User: A histidine sits among alanines and leucines on a helix of my target, a DUF3168 domain-containing protein. How does my 94-residue minibinder meet that site?

Target: MLPIAPMPDVELVAIDLLAEVLDDSVTVGSEWPEDLAQHLPVVAVSLGPSGGSAIKAVTANRGLDIDVLAPTKGEARDLAALVSAHLIAAQGTKRPGAQIYGVDETSFIWLPDPVTNIPRYVLVMSMVVRPA

Starting binder: SSYILEAAIAEILYEKVVKSIKKRAKIHAESGGSQEAFYGAMRIILQAYVGIVLDRQGISLNEKEFEQAVQDLHDYVKKKYLDEFTEIFREANQ

Backbone model:
């Protein structure tokens, strides 16, 4: 019988890792903070559409939608590049509760927030994990 | 010879960036990874920083020039912080 243990919370894994490695001035979380302009720069990580299991009941392939917001387009772009690089560099590492096998960037898009006009890049990342 | 390397050193090898790279080294070491695997991960991070420096300076490089700039920075960082990285991996094996 394949393991019954739940797959890791990939959203939390990514948030924890990014909060550890990014500059302390960056707000990392699962949601946009209230009064967004006062908390820039912001990295907001959420689970996106799932790719299902990479190997049935052994690993999970999870999508991450990541908003990167900053006072200028250049700052948002630079931070988005660093976020993507740090996540990809986490391949082969072990985090609390999770072994990370593969991380890929599938999208890197300029999408300023239409409501606030705050500069935003949107990343779509895929992450393959197992319980550890 | 490479003013890209000099700009990268001046703009990105300050305390906060070096601290972040050392934290990445610790994560790799604690995961049971090798120092060589960490250098691969470090190269990915440094590539992002080279891109940032080029953007800030308004510089366009072709693919070969870009790869050379990344390699030069990677070699510089690896050499400059070799003892510190080695110590991180030595401590993790205890």
């Amino acid at each position: 019988m394949l393991p019954i243990a739940p797959m890791p919370d990939v959203e939390l894994v990514a948030i924890d890792l990014l909060a550890e490695v990014l500059d302390d001035s960056v707000t990392v979380g699962s949601e946009w903070p209230e009064d967004l302009a006062q908390h820039l720069p912001v990295v907001a990580v959420s689970l996106g559409p799932s790719g299902g299991s990479a190997i049935k009941a052994v690993t999970a392939n999870r999508g991450l939608d990541i908003d990167v917001l900053a006072p200028t387009k250049g700052e948002a772009r630079d931070l988005a590049a660093l976020v993507s690089a740090h996540l990809i560099a986490a391949q082969g590492t072990k985090r609390p509760g999770a072994q990370i096998y593969g991380v890929d960037e599938t999208s890197f898009i300029w999408l300023p927030d239409p409501v606030t006009n705050i500069p935003r890049y949107v990343l779509v990342m895929s992450m393959v994990v197992r319980p550890a | 010879s490479s003013y890209i390397l000099e700009a990268a050193i001046a703009e990105i090898l300050y305390e906060k960036v070096v601290k972040s790279i050392k934290k990445r080294a610790k994560i790799h070491a604690e995961s049971g990874g090798s120092q060589e695997a960490f250098y691969g991960a470090m190269r990915i991070i440094l590539q992002a920083y080279v891109g940032i420096v080029l953007d800030r300076q308004g510089i366009s490089l072709n693919e070969k020039e870009f790869e050379q700039a990344v390699q030069d920075l990677h070699d510089y960082v690896k050499k400059k912080y070799l003892d510190e990285f080695t110590e991180i991996f030595r401590e993790a094996n205890q």

Expert: All structures and binding effects here come from computation, not measurement. Binder helices 2 and 3 flank that histidine, target H86, and cover the target's nonpolar L82, A85, I88 and A89. Binder K16, D55 and R56 form salt bridges with target D23, R77 and D78, respectively.

User: Is the mutant with I to V at binder position 45 going to bind worse?

Expert: No, it is predicted to bind better, and becomes the working design. The shorter helix 3 side chain keeps target H86 but lets go of A89, which doesn't explain the gain.

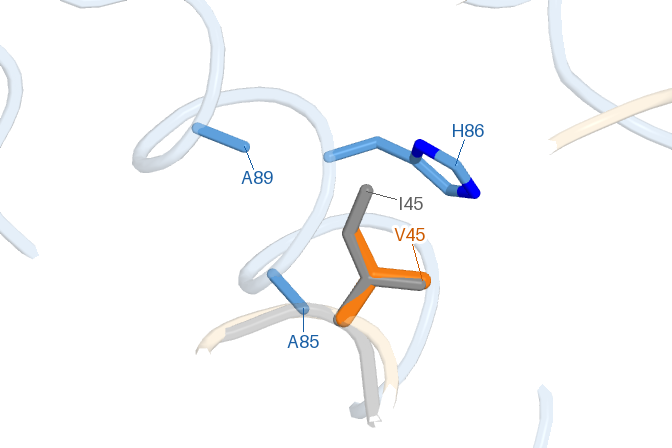
I to V at position 45, old side chain gray and new orange, with target A85, H86 and A89 in blue. Throughout, dashed lines are the polar contacts of just the one model drawn; only those that persist from model to model count as bonds in the text.

User: Classify the effect on binding of S to K at position 20 plus Y to L at 49.

Expert: Greatly decreased, in the prediction. Binder S20 hydrogen-bonds to the target's V21 backbone, and binder Y49 rests on target L82. The mutant cannot be placed reliably, and neither substitution can be singled out.

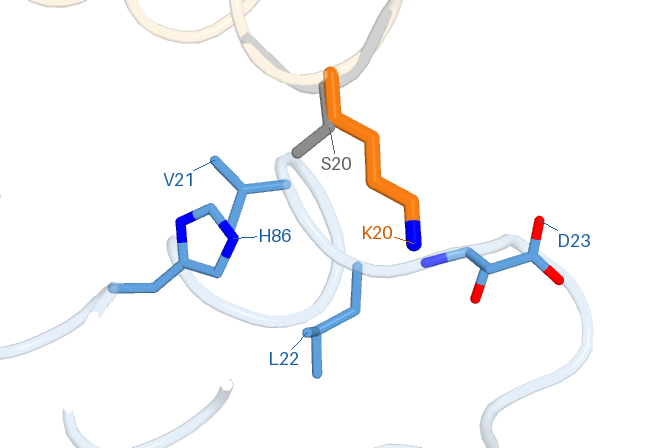
S to K at position 20, overlaid on the earlier pose, with target V21, L22, D23 and H86.

User: Should I expect S to D at position 20 to leave binding intact, or change it?

Expert: Expect a change, much for the worse, with no dependable pose. This helix 2 spot beside target V21 may need a small, uncharged side chain.

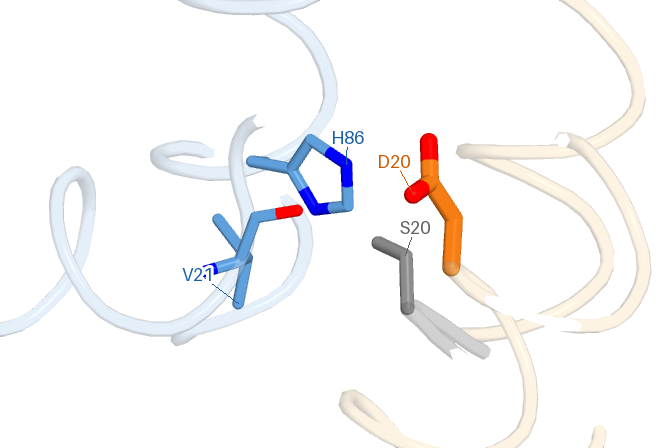
S to D at position 20, with target V21 and H86.

User: What is the net effect of A to L at position 48 with I to Y at 52?

Expert: A large predicted loss. On helix 3, A48 grazes target A81, L82 and A85, while I52 lies against target D78 and L82. The mutant's placement is uncertain, but two larger side chains plausibly crowd this seam.

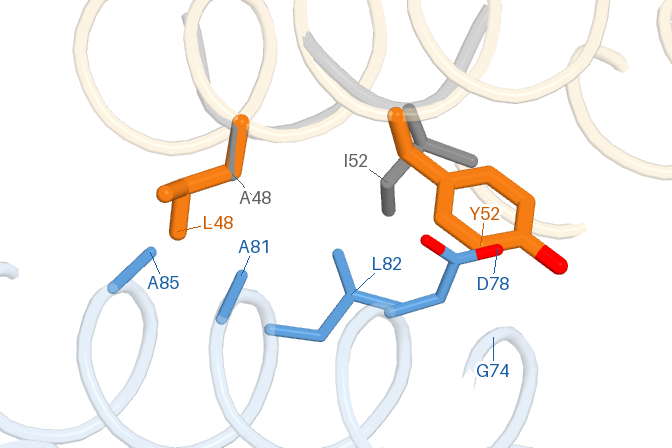
A to L at position 48 and I to Y at 52, overlaid on the earlier pose, with target D78, A81, L82 and A85.

User: Is the mutant with E to D at position 11 and V to I at 45 the better binder?

Expert: Yes, predicted better, and both carry forward. Binder I45 regains target A89, and binder V17 meets target L82 as binder Y49 leaves it. Loop position 11 has no lasting target contact, yet is now the only difference from the start, so it may help indirectly.

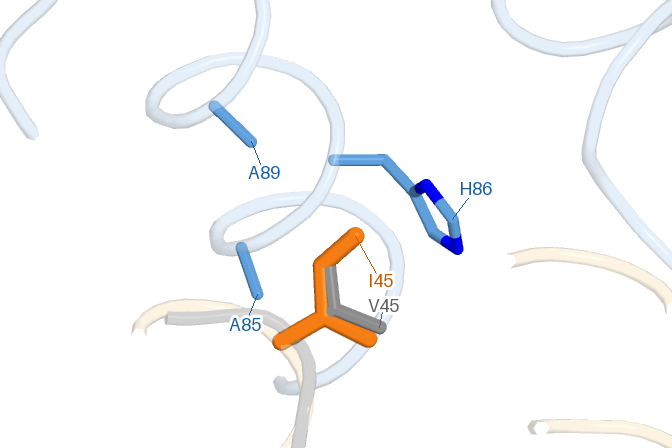
V to I at position 45, with target A85, H86 and A89.

User: Imagine the working design with only R to M at position 24. How would its affinity compare?

Expert: Its predicted affinity is far lower. On helix 2, R24 touches target L17, A89 and A90 and hydrogen-bonds to the H86 backbone. Methionine meets only H86, perhaps fitting this patch poorly.

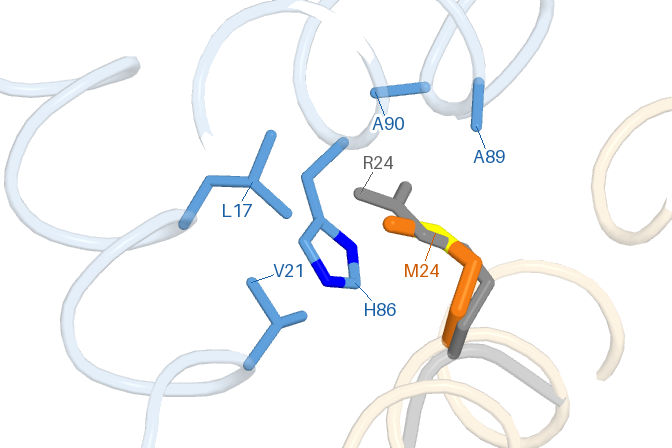
R to M at position 24, with target L17, H86, A89 and A90.

User: Is K to P at position 16 going to weaken binding?

Expert: Yes, the prediction is far worse. Binder K16's salt bridge to target D23 gives way to a glancing contact, and proline may also distort helix 2.

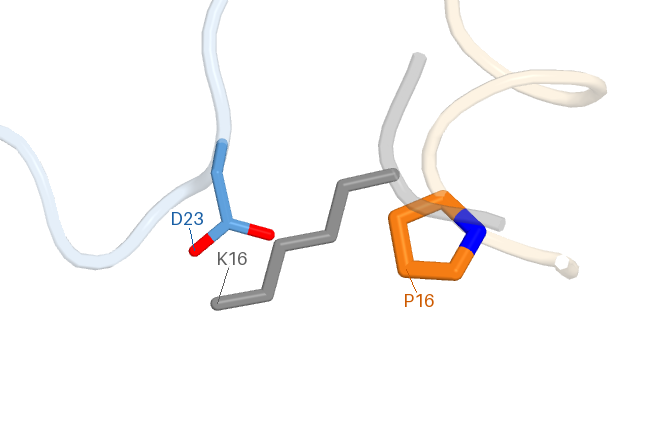
K to P at position 16, with target D23.

User: Classify binding after I to K at position 52: increased, decreased or unchanged?

Expert: Sharply decreased, as modelled. Binder I52 sits against target D78, A81 and L82. No trustworthy pose emerges with lysine, whose charge probably suits this partly nonpolar spot badly despite the nearby acid.

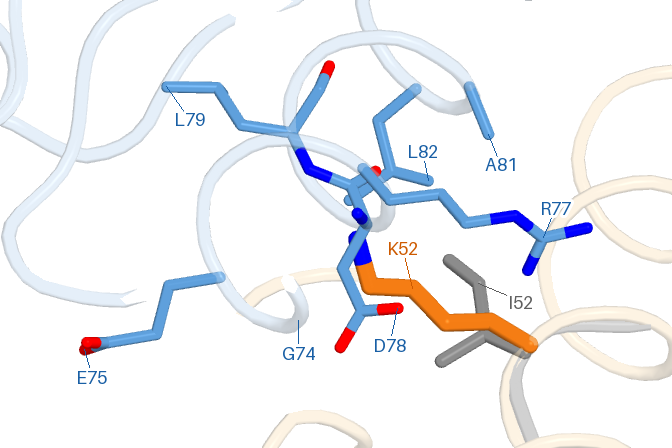
I to K at position 52, overlaid on the earlier pose, with target D78, A81 and L82.

User: Should Y to N at position 3 plus N to R at 93 leave binding intact?

Expert: Yes, it is predicted to stay about the same. These positions, in binder helices 1 and 4, hold no steady contact before or after. Neither substitution is kept.

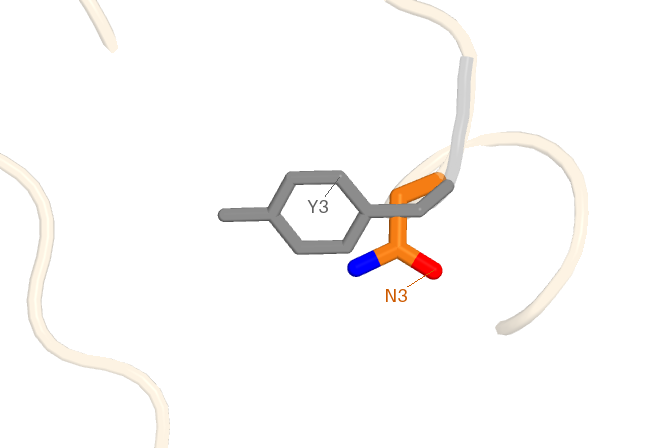
Y to N at position 3, with no target residue close enough to draw.

User: What is the net effect of V to I at position 17 with S to L at 31?

Expert: A predicted loss. Binder position 17 still meets target L82. Binder S31 nestles against target T93 and K94, hydrogen-bonding to the latter's backbone, whereas leucine only brushes K94 and R95. That lost bond may matter, though neither substitution is isolated.

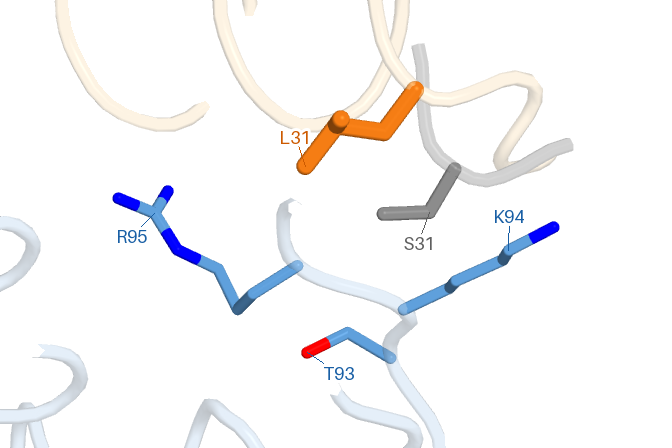
S to L at position 31, with target T93, K94 and R95.

User: Does A to I at position 41 give the better binder?

Expert: No, predicted comparable, so alanine stays. The larger helix 3 residue only skims target A89, against which alanine already fits.

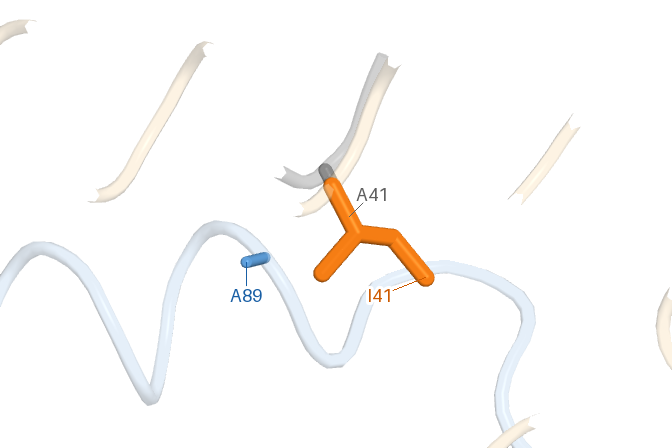
A to I at position 41, with target A89.

User: Suppose only K to E at position 19 differs. How would affinity compare?

Expert: Much lower, by prediction. Binder K19 lightly touches target D24. Glutamate loses that contact, and binder K23 loses its salt bridge to the same residue. Repulsion from this acidic loop is a plausible cause.

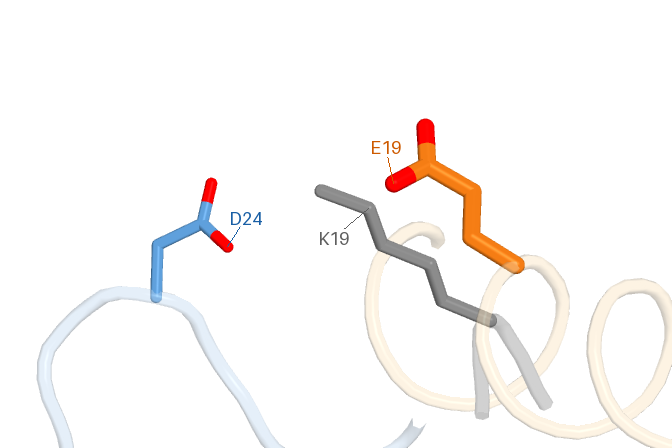
K to E at position 19, with target D24.

User: Will the mutant with I to R at position 27 and A to H at 48 bind worse?

Expert: Yes, predicted far worse. Binder R27 adds a salt bridge to the existing contact with target E20, and binder H48 hydrogen-bonds to target S84 and E105. But the pose shifts, loosening contacts at target V21, D23 and K94. The new bonds apparently don't compensate.

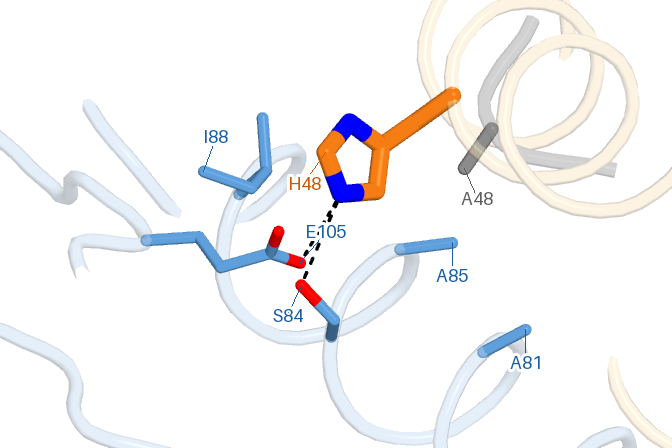
A to H at position 48, the old binder overlaid on the new pose, with target S84, A85, I88 and E105.

User: How would you classify binding with V to F at position 53?

Expert: Strongly decreased, as computed. Neither residue at this helix 3 position steadily touches the target, yet binder V17 loses target L82 and binder K23 loses target V21 and D24. The ring may disturb the binder's own packing.

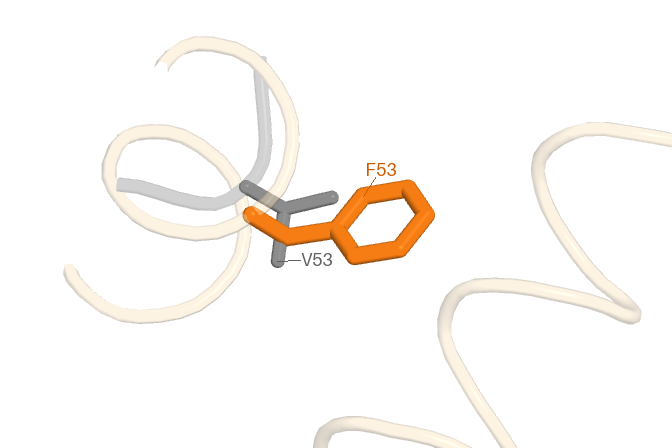
V to F at position 53, with no target residue close enough to draw.

User: Should I expect I to K at position 12 plus Q to K at 68 to change binding?

Expert: Yes, expect a change for the better, and both join the working design. Neither position, in a loop and helix 4 respectively, holds a target contact before or after. Binder S20 switches its hydrogen bond from target V21 to H86, but the contacts offer no clear explanation.

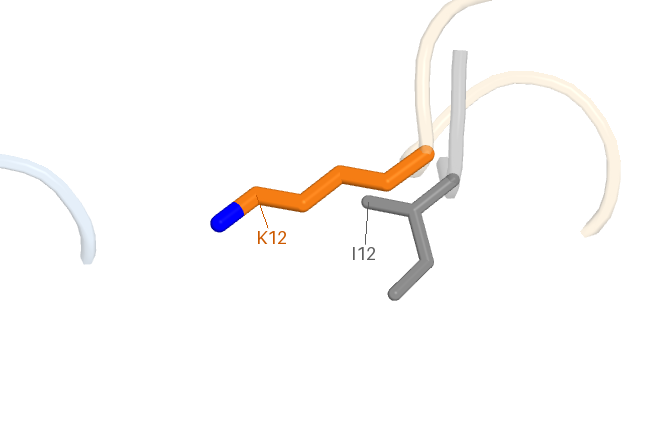
I to K at position 12, with no target residue close enough to draw.

User: What is the net effect of R to I at position 24?

Expert: A predicted gain, which carries forward. Arginine's hydrogen bonds to target H86 give way to nonpolar contact with target V21 and H86. Since methionine fares badly in an earlier background, isoleucine's compact, branched shape may be what counts.

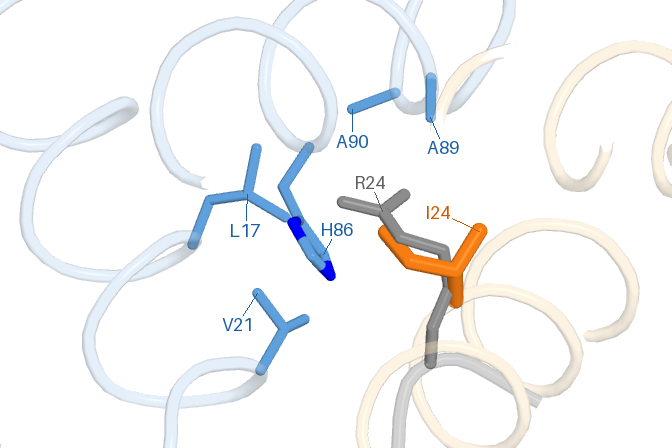
R to I at position 24, with target V21, H86 and A89.

User: Is the mutant with I to Y at position 24 and A to I at 41 the better binder?

Expert: No, predicted much worse. Tyrosine adds target L17, A89 and A90 and a bond to the H86 backbone, while binder I27 loses target R95 and binder I45 loses target A85. Binder I41 still meets A89 and is neutral alone in an earlier background, so tyrosine's bulk is the likelier, unproven cause.

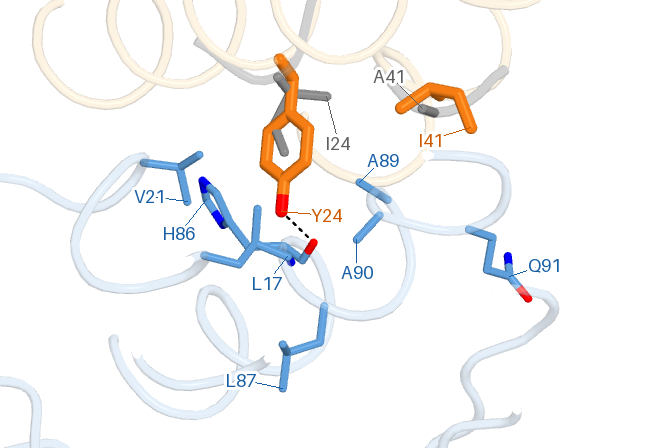
I to Y at position 24 and A to I at 41, with target L17, V21, H86, A89 and A90.

User: Imagine changing only I to V at position 52. How would affinity compare?

Expert: Predicted affinity is roughly unchanged. Valine keeps target D78 and loses L82, a seemingly tolerable trim. Isoleucine stays.

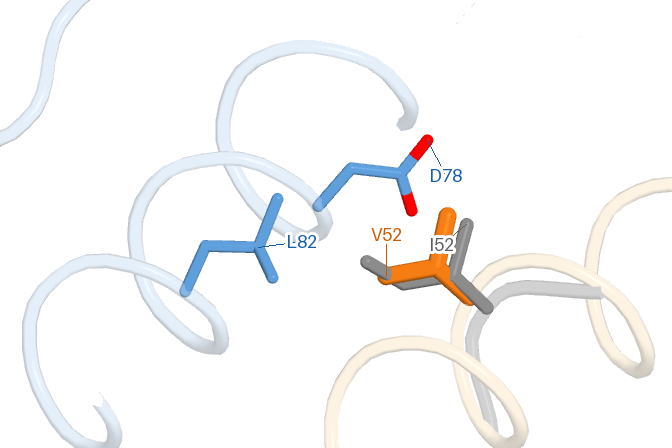
I to V at position 52, with target D78 and L82.

User: Which design comes out best?

Expert: The one with E to D at position 11, I to K at 12, R to I at 24 and Q to K at 68. It is predicted to bind far better than the start, with a confidently modelled interface.

Final binder: SSYILEAAIADKLYEKVVKSIKKIAKIHAESGGSQEAFYGAMRIILQAYVGIVLDRQGISLNEKEFEKAVQDLHDYVKKKYLDEFTEIFREANQ

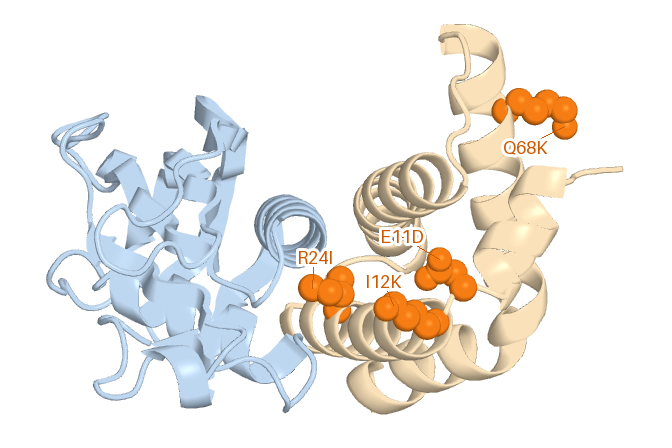
The final complex, target pale blue and binder pale orange, with side chains that differ from the start as orange spheres.

User: What does this target want from a binder?

Expert: The predictions favor a compact nonpolar center: binder I24 against target V21 and H86, and binder V17, A41, I44, I45 and I52 (or valine there) along the target helix from D78 to A89. They favor small hydrogen-bonding side chains at binder positions 20 and 31, facing target H86 and the K94 backbone. Around the rim, they favor complementary charges, with binder K16 and K19 near target D23 and D24, and binder D55 and R56 opposite target R77 and D78.

They disfavor charge at binder positions 20 and 52, an acid at 19, proline at 16, methionine at 24 and phenylalanine at 53. Large side chains at 48 and tyrosine at 24 or 52 also look risky, though those appear only in paired substitutions.